The target was a DUF2622 domain-containing protein from the Parcubacteria group.

Target sequence: MKSYTVRIELQNSVLGDYEPLHAAMESAGFRKFIISDQGIKYKLPNGEYNISGNFDRATILSLSKNAVTTTNKNAEILVTESSGRTWANLKVIK

Starting nanobody, numbered sequentially along its chain: DVQLQESGGGLVQAGGSLRLSCAASGSIDSFLVLGWWRQAPGKEREFVARIILGSHIELADSVKGRFTISIDSAENTLALQMNRLKPEDTAVYYCFALRGKLYWGQGTQVTVSS

Structure prediction before any mutation:
């Protein structure tokens, strides 16, 4: 089981352009939240996604590229295999 | 350009089974993600199951052990086998597919009576 954080920055975009990206990423199993050790969901910053599974980095990048295609925008994409994450000031999702 | 059409929905008693099918107008093997979402009246759309890259299967916790998702390449269909159905499974079930666009079917009604 591996955890990945994916950062996607759409080029030449306005905020509404991220809505189709979210839908496509969610369809592929990505989440816009992370869950703490106490089971509390925290919303990730816009353009950041979380996925866990038995995937390698190249597979996660491929899924992310395909999701970006749905936006008709160019994007910078960074895939990080995470050994741990910590945060401040993320909003709680009920 | 791609069309998805669900079939196999209907009325069934609790404990029963149904098999949903989703036919695609293009090759079903060309999609990176294929799956099912459902929406009950007055509720938000809920993930049910997906296949990623033809081999990675994910199921929602609420349906694990009861539902099975599969691809039939020869028939060019995606299937959802639903066993031990419960009233809370009542919803419109939507097929979806991802290949550079996110495609949705029209939906098929599943009603589980007690």
């Amino acid at each position: 089981m591996k955890s990945y954080t994916v950062r996607i920055e759409l080029q030449n975009s306005v905020l509404g352009d991220y809505e189709p990206l979210h839908a496509a990423m969610e369809s592929a199993g990505f989440r816009k939240f992370i869950i703490s050790d106490q089971g509390i969901k925290y919303k990730l910053p816009n353009g950041e996604y979380n996925i866990s599974g038995n995937f390698d980095r190249a597979t996660i990048l491929s899924l992310s590229k395909n999701a970006v295609t749905t936006t008709n925008k160019n994007a910078e994409i960074l895939v990080t295999e995470s050994s741990g994450r910590t945060w401040a000031n993320l909003k709680v999702i009920k | 350009d791609v069309q998805l059409q669900e079939s196999g929905g209907g009325l069934v008693q609790a404990g029963g089974s149904l098999r949903l099918s989703c036919a695609a107008s293009g090759s079903i093997d060309s999609f990176l993600v294929l799956g099912w979402w459902r929406q009950a009246p007055g509720k938000e759309r809920e993930f049910v199951a997906r296949i990623i890259l033809g081999s990675h299967i994910e199921l929602a916790d609420s349906v694990k052990g009861r539902f099975t998702i599969s691809i039939d390449s020869a028939e060019n269909t995606l299937a959802l086998q639903m066993n031990r159905l419960k009233p809370e499974d009542t919803a419109v079930y939507y097929c979806f597919a991802l290949r550079g666009k996110l495609y949705w079917g029209q939906g098929t009604q599943v009603t589980v009576s007690s």

All structures and binding effects described here were inferred by computation, and none was measured.

## Variant 1: Ile52Thr and Leu98Thr

Bearing Ile52Thr and Leu98Thr, the binder was predicted to bind far less strongly than the starting design. Ile52, in CDR2, had rested against the target's Phe55 and Leu63, while Leu98, in CDR3, lay lightly over target residues Ala24, Ser27, Ala28, Asn66 and Thr70. The variant could not be placed reliably. Smaller, more polar threonines plausibly gave up hydrophobic coverage, though either mutation could have been responsible.

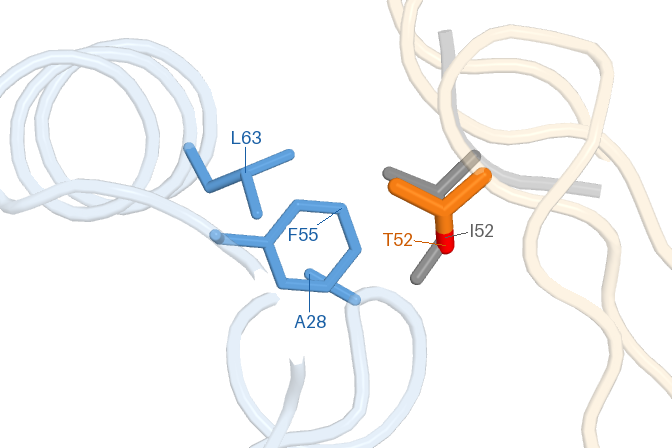
Ile52Thr is shown with the old side chain in gray, the new one in orange, and target residues Ala28, Phe55 and Leu63 in blue. Throughout, dashed lines are the polar contacts of just the one model drawn; some don't hold up in repeat predictions, and the text doesn't count them.

## Variant 2: Leu32Gln and Leu102Tyr

The Leu32Gln and Leu102Tyr mutant looked like a step backward in predicted binding. In CDR1, Leu32 had contacted the target's Leu63 and Asn66; glutamine stayed against Leu63 and hydrogen-bonded to Ser62 and Asn66. In CDR3, tyrosine left the target's Ala23, kept Ser27, reached Ala67 and Thr70, and hydrogen-bonded to the Ala24 backbone.

Elsewhere, the binder's Trp37 gained contact with Ser27, but Arg50 lost Ala28, Ile52 lost Leu63, and Gly100 lost its hydrogen bond to Asn66. The new bonds apparently did not repay these losses.

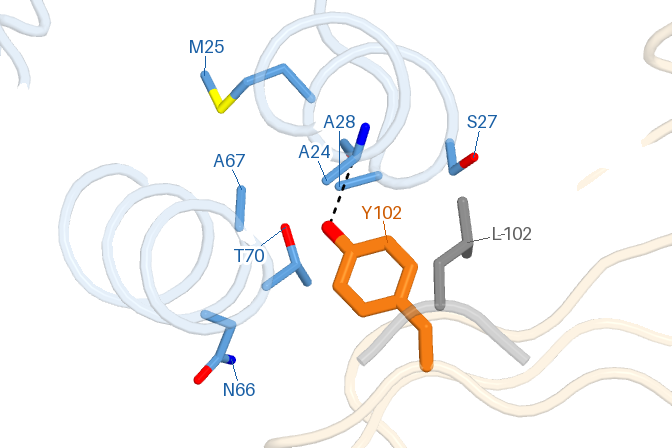
Leu102Tyr is shown with target residues including Ala24, Ser27, Ala67 and Thr70.

## Variant 3: Val33Ile

By the model's reckoning, Val33Ile was a much weaker binder than the running best, still the starting design. Val33, in CDR1, had sat against the target's Ala28, and isoleucine left no dependable model of the complex. Such a cost for one added carbon suggested a tight fit.

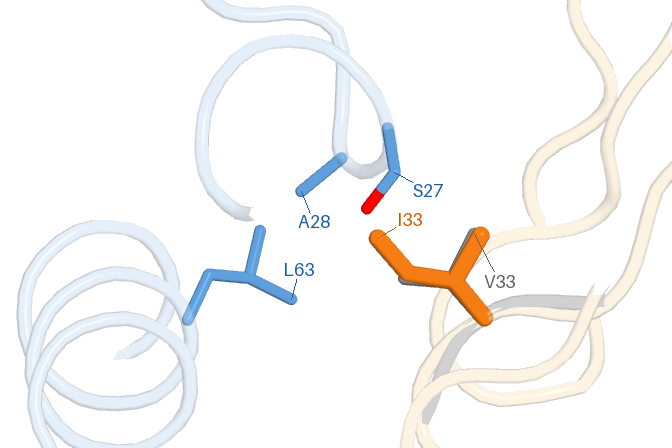
Val33Ile is laid onto the earlier design's pose, near target residues Ser27, Ala28 and Leu63.

## Variant 4: Leu102Pro

The computed effect of Leu102Pro on binding was strongly unfavorable. Leu102 had covered the target's Ala23 and Ser27, and the proline variant found no convincing position. Proline has less reach and restricts the backbone, so it may have both uncovered this patch and distorted CDR3.

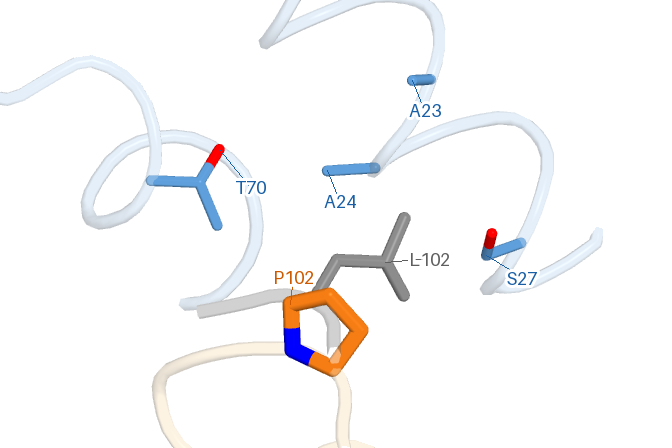
Leu102Pro is shown with target residues Ala23, Ala24, Ser27 and Thr70.

## Variant 5: Lys101Leu

In the computational screen, Lys101Leu was predicted to weaken binding greatly. Lys101, in CDR3, had only grazed the target's Thr70, yet with leucine the binding arrangement became uncertain. So faint a contact did not explain the result.

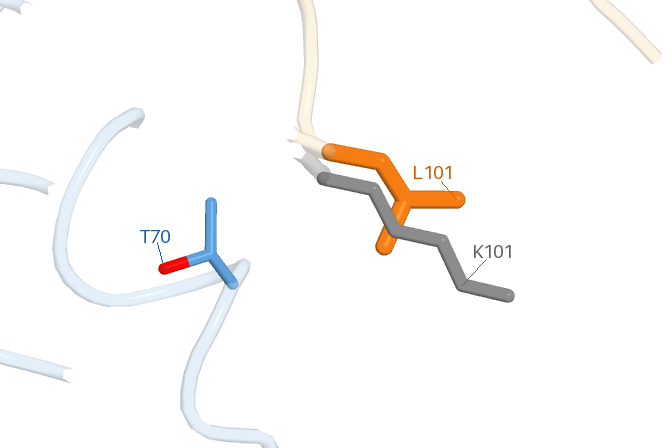
Lys101Leu is shown beside the target's Thr70.

## Variant 6: Phe96Tyr and Arg99Thr

With Phe96Tyr and Arg99Thr in CDR3, the binder was expected to bind less strongly. Tyrosine kept phenylalanine's contact with the target's Ser27 and added a hydrogen bond to its backbone. Threonine, like arginine, merely brushed the target's Asn66. However, the binder's Gly100 lost its backbone hydrogen bond with Thr70, Leu102 lost Ala23, and Arg50 lost Ala28. Again, a new bond seemed to come at the expense of the surrounding fit.

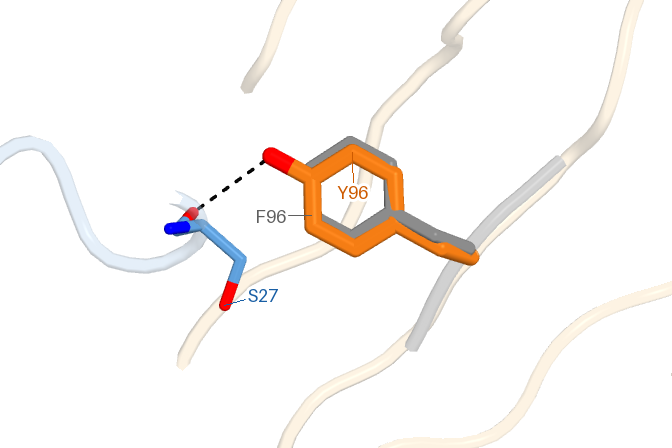
Phe96Tyr is shown beside the target's Ser27.

## Variant 7: Val33Pro and Arg50Glu

The Val33Pro and Arg50Glu mutant looked like a large step backward in the predictions. Arg50, in CDR2, had hydrogen-bonded to the backbone of the target's Glu26 and Ser27 and lain along Ser27, Ala28 and Gly29, close to the like-charged Arg31. Glutamate might have eased that repulsion, but it cannot donate hydrogen bonds to backbone carbonyls. Proline could also have disturbed the fit of binder position 33 against Ala28. No reliable complex emerged to separate these explanations.

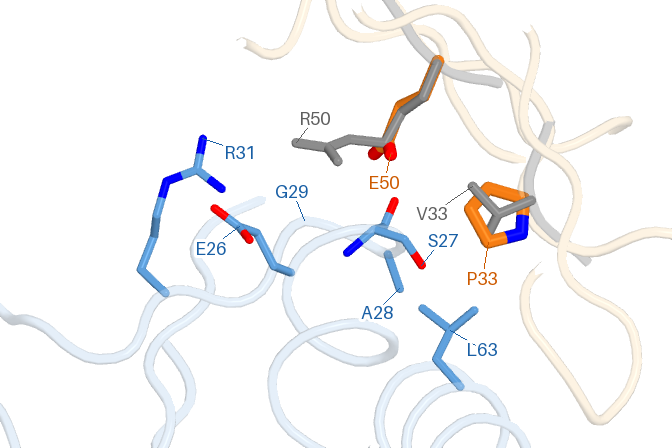
Arg50Glu and Val33Pro are laid onto the earlier design's pose, near target residues including Glu26, Ser27, Ala28 and Arg31.

## Variant 8: Leu98Val

The model rated Leu98Val a far weaker binder than the running best and could not place it with confidence. Valine is hydrophobic like leucine, but shorter and branched nearer the backbone. Leu98's light contacts, spanning the target's Ala24 to Ala28 stretch and Asn66 to Thr70 stretch, may therefore have depended on its shape.

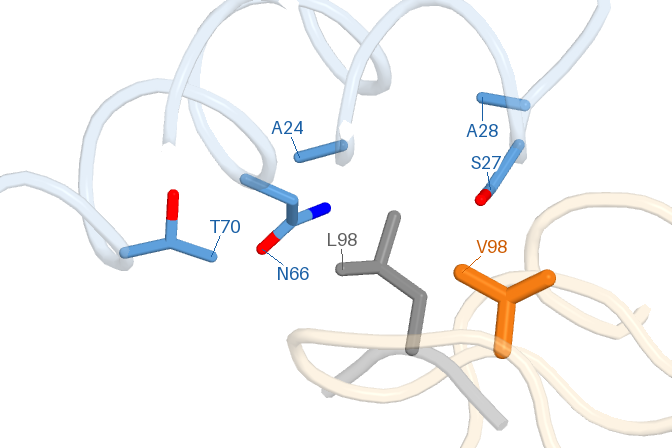
Leu98Val is shown with target residues Ala24, Ser27, Ala28, Asn66 and Thr70.

## Variant 9: Leu32Met

The computed effect of Leu32Met on binding was favorable. Methionine preserved leucine's contacts with the target's Leu63 and Asn66 and extended to Ser62. Its flexible, unbranched chain probably followed the helix surface more closely while remaining nonpolar, unlike the glutamine tried earlier. This variant became the running best, and Met32 was carried forward.

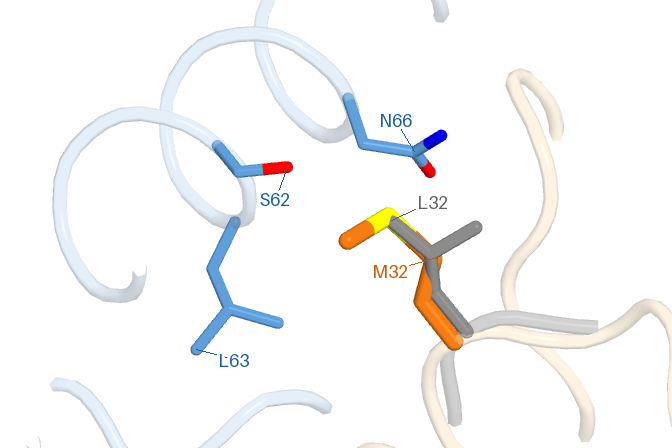
Leu32Met is shown with target residues Ser62, Leu63 and Asn66.

## Variant 10: Leu53Ala and Leu102Ile

Together, Leu53Ala and Leu102Ile were predicted to weaken binding. In CDR2, alanine remained at the fringe of the target's Thr59, as leucine had been. Ile102 met the target's Ala24 instead of Ala23 and Ser27, while the binder's framework residue Trp37 lost Glu26 and Arg50 lost Ala28. Isoleucine's different branching may have shifted the fit along this helix, though its effect was not isolated.

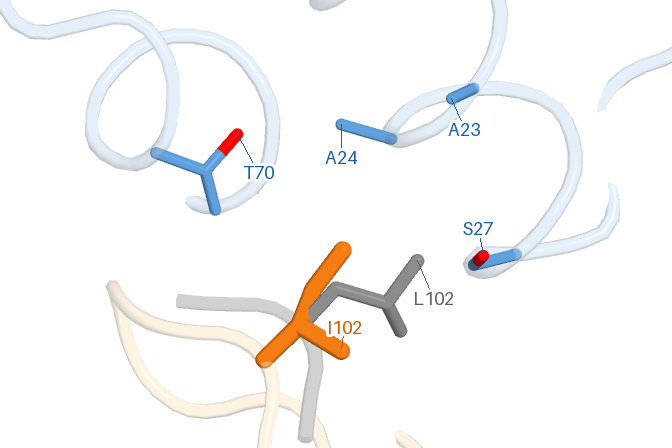
Leu102Ile is shown with target residues Ala23, Ala24, Ser27 and Thr70.

## Variant 11: Leu98Tyr

Carrying Leu98Tyr, the binder was predicted to hold the target much less strongly. Leucine's light contacts with the target's helices gave way to an unresolved binding arrangement. The aromatic ring was probably too bulky for a site that had not accepted the smaller valine either.

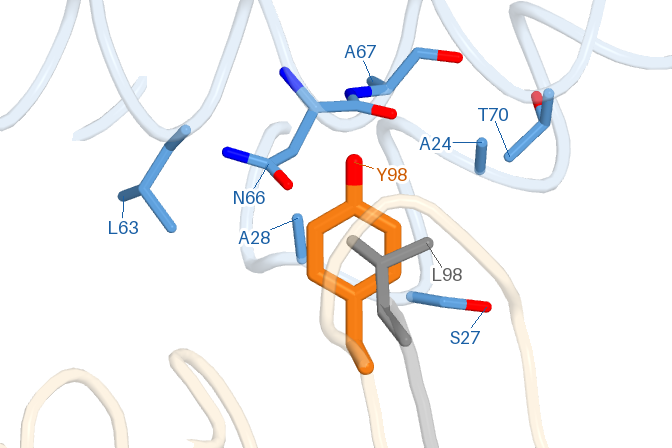
Leu98Tyr is shown with target residues including Ala24, Ala28, Leu63, Asn66 and Thr70.

## Variant 12: Phe96Trp

The Phe96Trp mutant looked like a major setback for computed binding. Phenylalanine had leaned on the target's Ser27, whereas tryptophan yielded no trustworthy complex. Together with the tyrosine variant, this suggested little room for a larger ring.

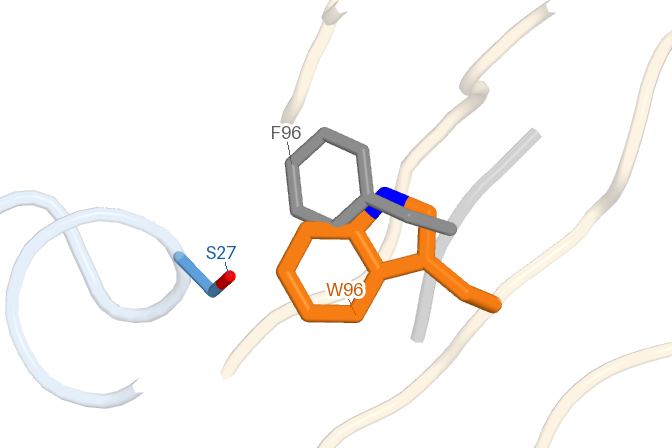
Phe96Trp is shown beside the target's Ser27.

## Variant 13: Arg50Ile

By the model's estimate, Arg50Ile was a far weaker binder than the running best. Arginine's hydrogen bonds to the backbone of the target's Glu26 and Ser27 disappeared, and isoleucine only skimmed Ser27, Ala28 and Gly29. Carbonyls exposed at the end of a helix suit a long, positively charged donor, which neither isoleucine nor glutamate could supply.

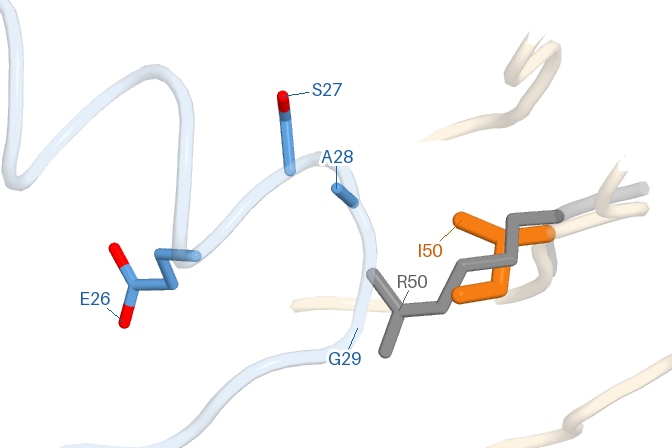
Arg50Ile is shown with target residues Glu26, Ser27, Ala28 and Gly29.

## Variant 14: Leu53Phe and Phe96Trp

The predicted effect of Leu53Phe with Phe96Trp was strongly unfavorable. Leu53 had been marginally in contact with the target's Thr59, and Phe96 had rested on Ser27; the enlarged variant could not be positioned reliably. Because Phe96Trp alone had done the same, little could be learned about Phe53.

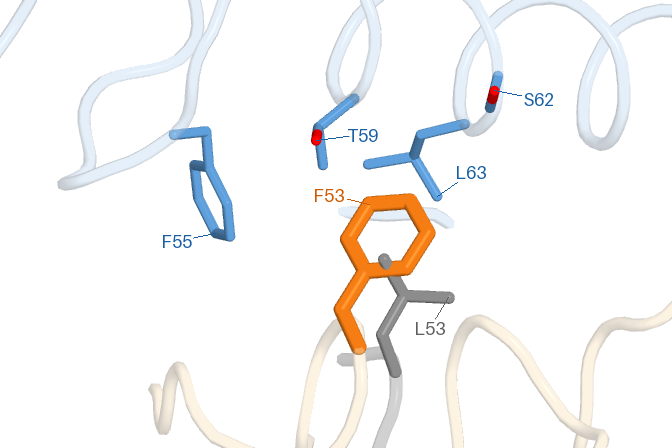
Leu53Phe is shown with target residues Phe55, Thr59, Ser62 and Leu63.

## Variant 15: Leu98Arg

In the screen, Leu98Arg was predicted to weaken binding sharply, and no credible complex was obtained. Arginine put a long, charged chain where leucine had lain near the target's Ala24, Ala28 and neighboring uncharged residues. Smaller, larger and charged replacements had now all fared badly, pointing to a need for leucine's shape, whether for the interface or for supporting CDR3.

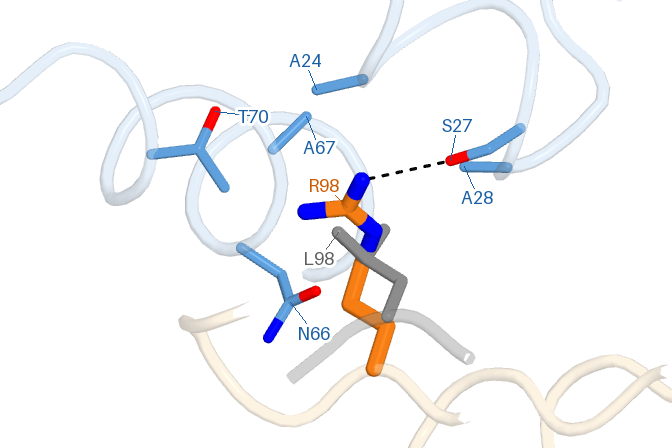
Leu98Arg is shown with target residues including Ala24, Ser27, Ala28, Asn66 and Thr70.

## Variant 16: Met32Leu and Gly100Asn

Bearing Met32Leu and Gly100Asn, the binder was expected to bind far less strongly. The restored leucine kept the target's Asn66 but lost Ser62 and Leu63. Gly100 had used its backbone to hydrogen-bond to the target's Asn66 and to the Thr70 backbone; asparagine lost these bonds and only grazed Thr69 and Thr70. The reversion undid an earlier gain, and a side chain at position 100 probably also hindered the loop's close approach.

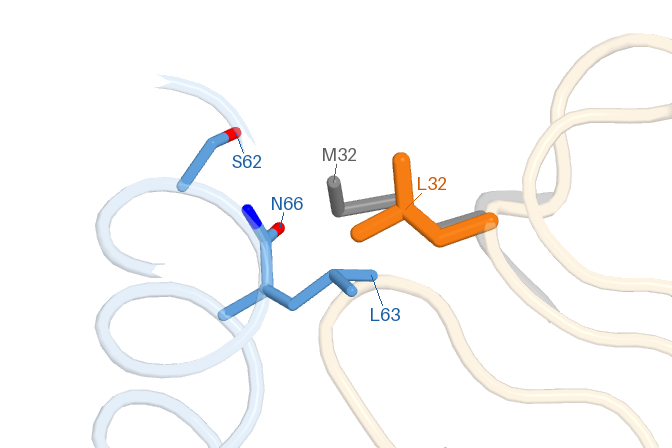
Met32Leu is shown with target residues Ser62, Leu63 and Asn66.

## Variant 17: Leu53Val and Phe96Ser

The Leu53Val and Phe96Ser mutant looked like an improvement in predicted binding. Valine kept a faint contact with the target's Thr59 and added one with Leu63. Serine gave up phenylalanine's contact with the target's Ser27 and made no persistent contact of its own. Removing the ring may have relieved crowding, consistent with the larger rings tried there, but neither mutation could be credited alone. Both joined Met32 in the new running best.

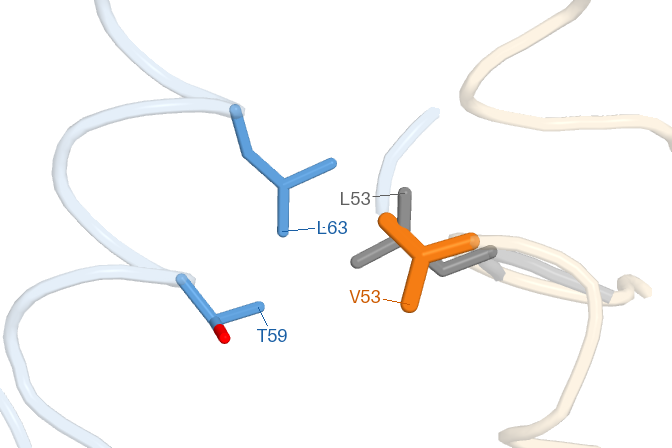
Leu53Val is shown with target residues Thr59 and Leu63.

## Variant 18: His56Asn and Gly100Leu

The model judged the His56Asn and Gly100Leu variant a much weaker binder than the running best. In CDR2, asparagine retained histidine's contact with the target's Phe55. Leu100 settled against the target's Thr69, and the binder's Leu98 gained firmer contact with Ala24, but glycine's backbone hydrogen bonds to Asn66 and Thr70 vanished. Their loss, also seen with Asn100, was the likelier cause, although glycine was never replaced alone.

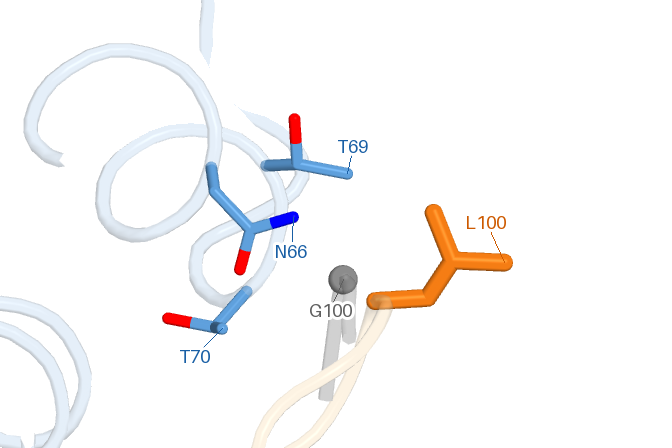
Gly100Leu is shown with target residues Asn66, Thr69 and Thr70.

## Variant 19: Arg99Tyr

The computed effect of Arg99Tyr on binding was about neutral. Tyrosine, like arginine, only brushed the target's Asn66, suggesting that this side chain contributed little to the interface. The running best kept Arg99.

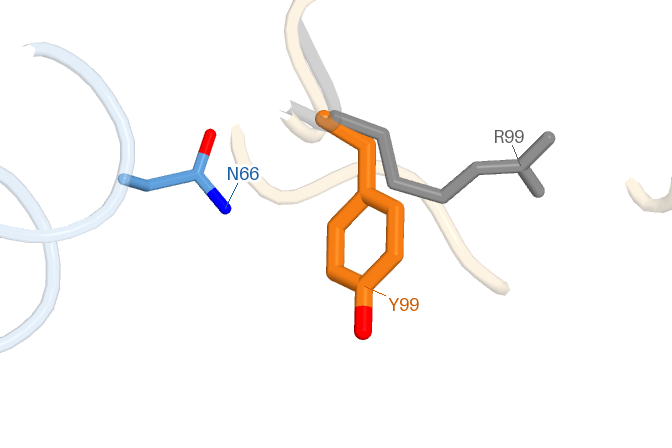
Arg99Tyr is shown beside the target's Asn66.

## What the predictions favored

The best design overall was variant 17, carrying Leu32Met, Leu53Val and Phe96Ser. It was predicted to bind far better than the starting design, with moderate confidence in the modelled interface.

Final sequence: DVQLQESGGGLVQAGGSLRLSCAASGSIDSFMVLGWWRQAPGKEREFVARIIVGSHIELADSVKGRFTISIDSAENTLALQMNRLKPEDTAVYYCSALRGKLYWGQGTQVTVSS

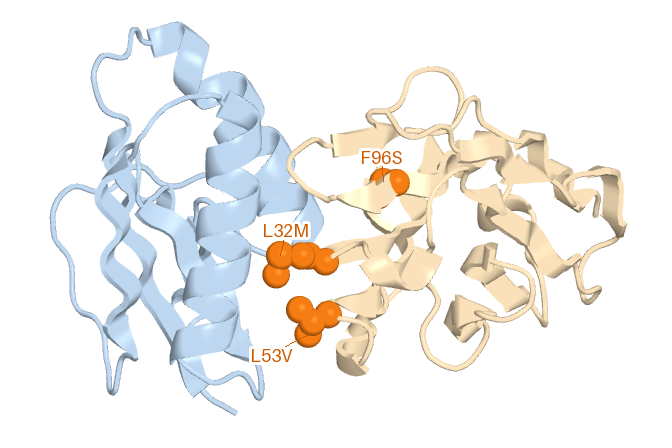
The whole final complex is shown with the target in pale blue, the binder in pale orange, and the side chains that differ from the start as orange spheres.

The predictions favored a close, mostly nonpolar fit over the target's helices, secured by hydrogen bonds involving backbone atoms. Binder position 50 called for arginine to engage the backbone of the target's Glu26 and Ser27, and position 100 appeared to need glycine to approach Asn66 and Thr70. Flexible methionine suited position 32, along the target's Ser62, Leu63 and Asn66. Compact valine suited position 33, against Ala28, and leucine suited both 98 and 102, the latter over Ala23 and Ser27.

The binder's Ile52 and His56 covered the target's Phe55, with Ile52 also reaching Leu63, and Trp37 met Glu26, though none was tested alone. Valine at binder position 53 and serine at 96 were favored as a pair, Lys101 was best retained, and position 99 tolerated tyrosine.

The predictions argued against extra bulk at binder positions 33, 96 and 98, shortening Leu98, proline at 102, any loss of Arg50 or Gly100, and new hydrogen bonds gained at the cost of the existing fit.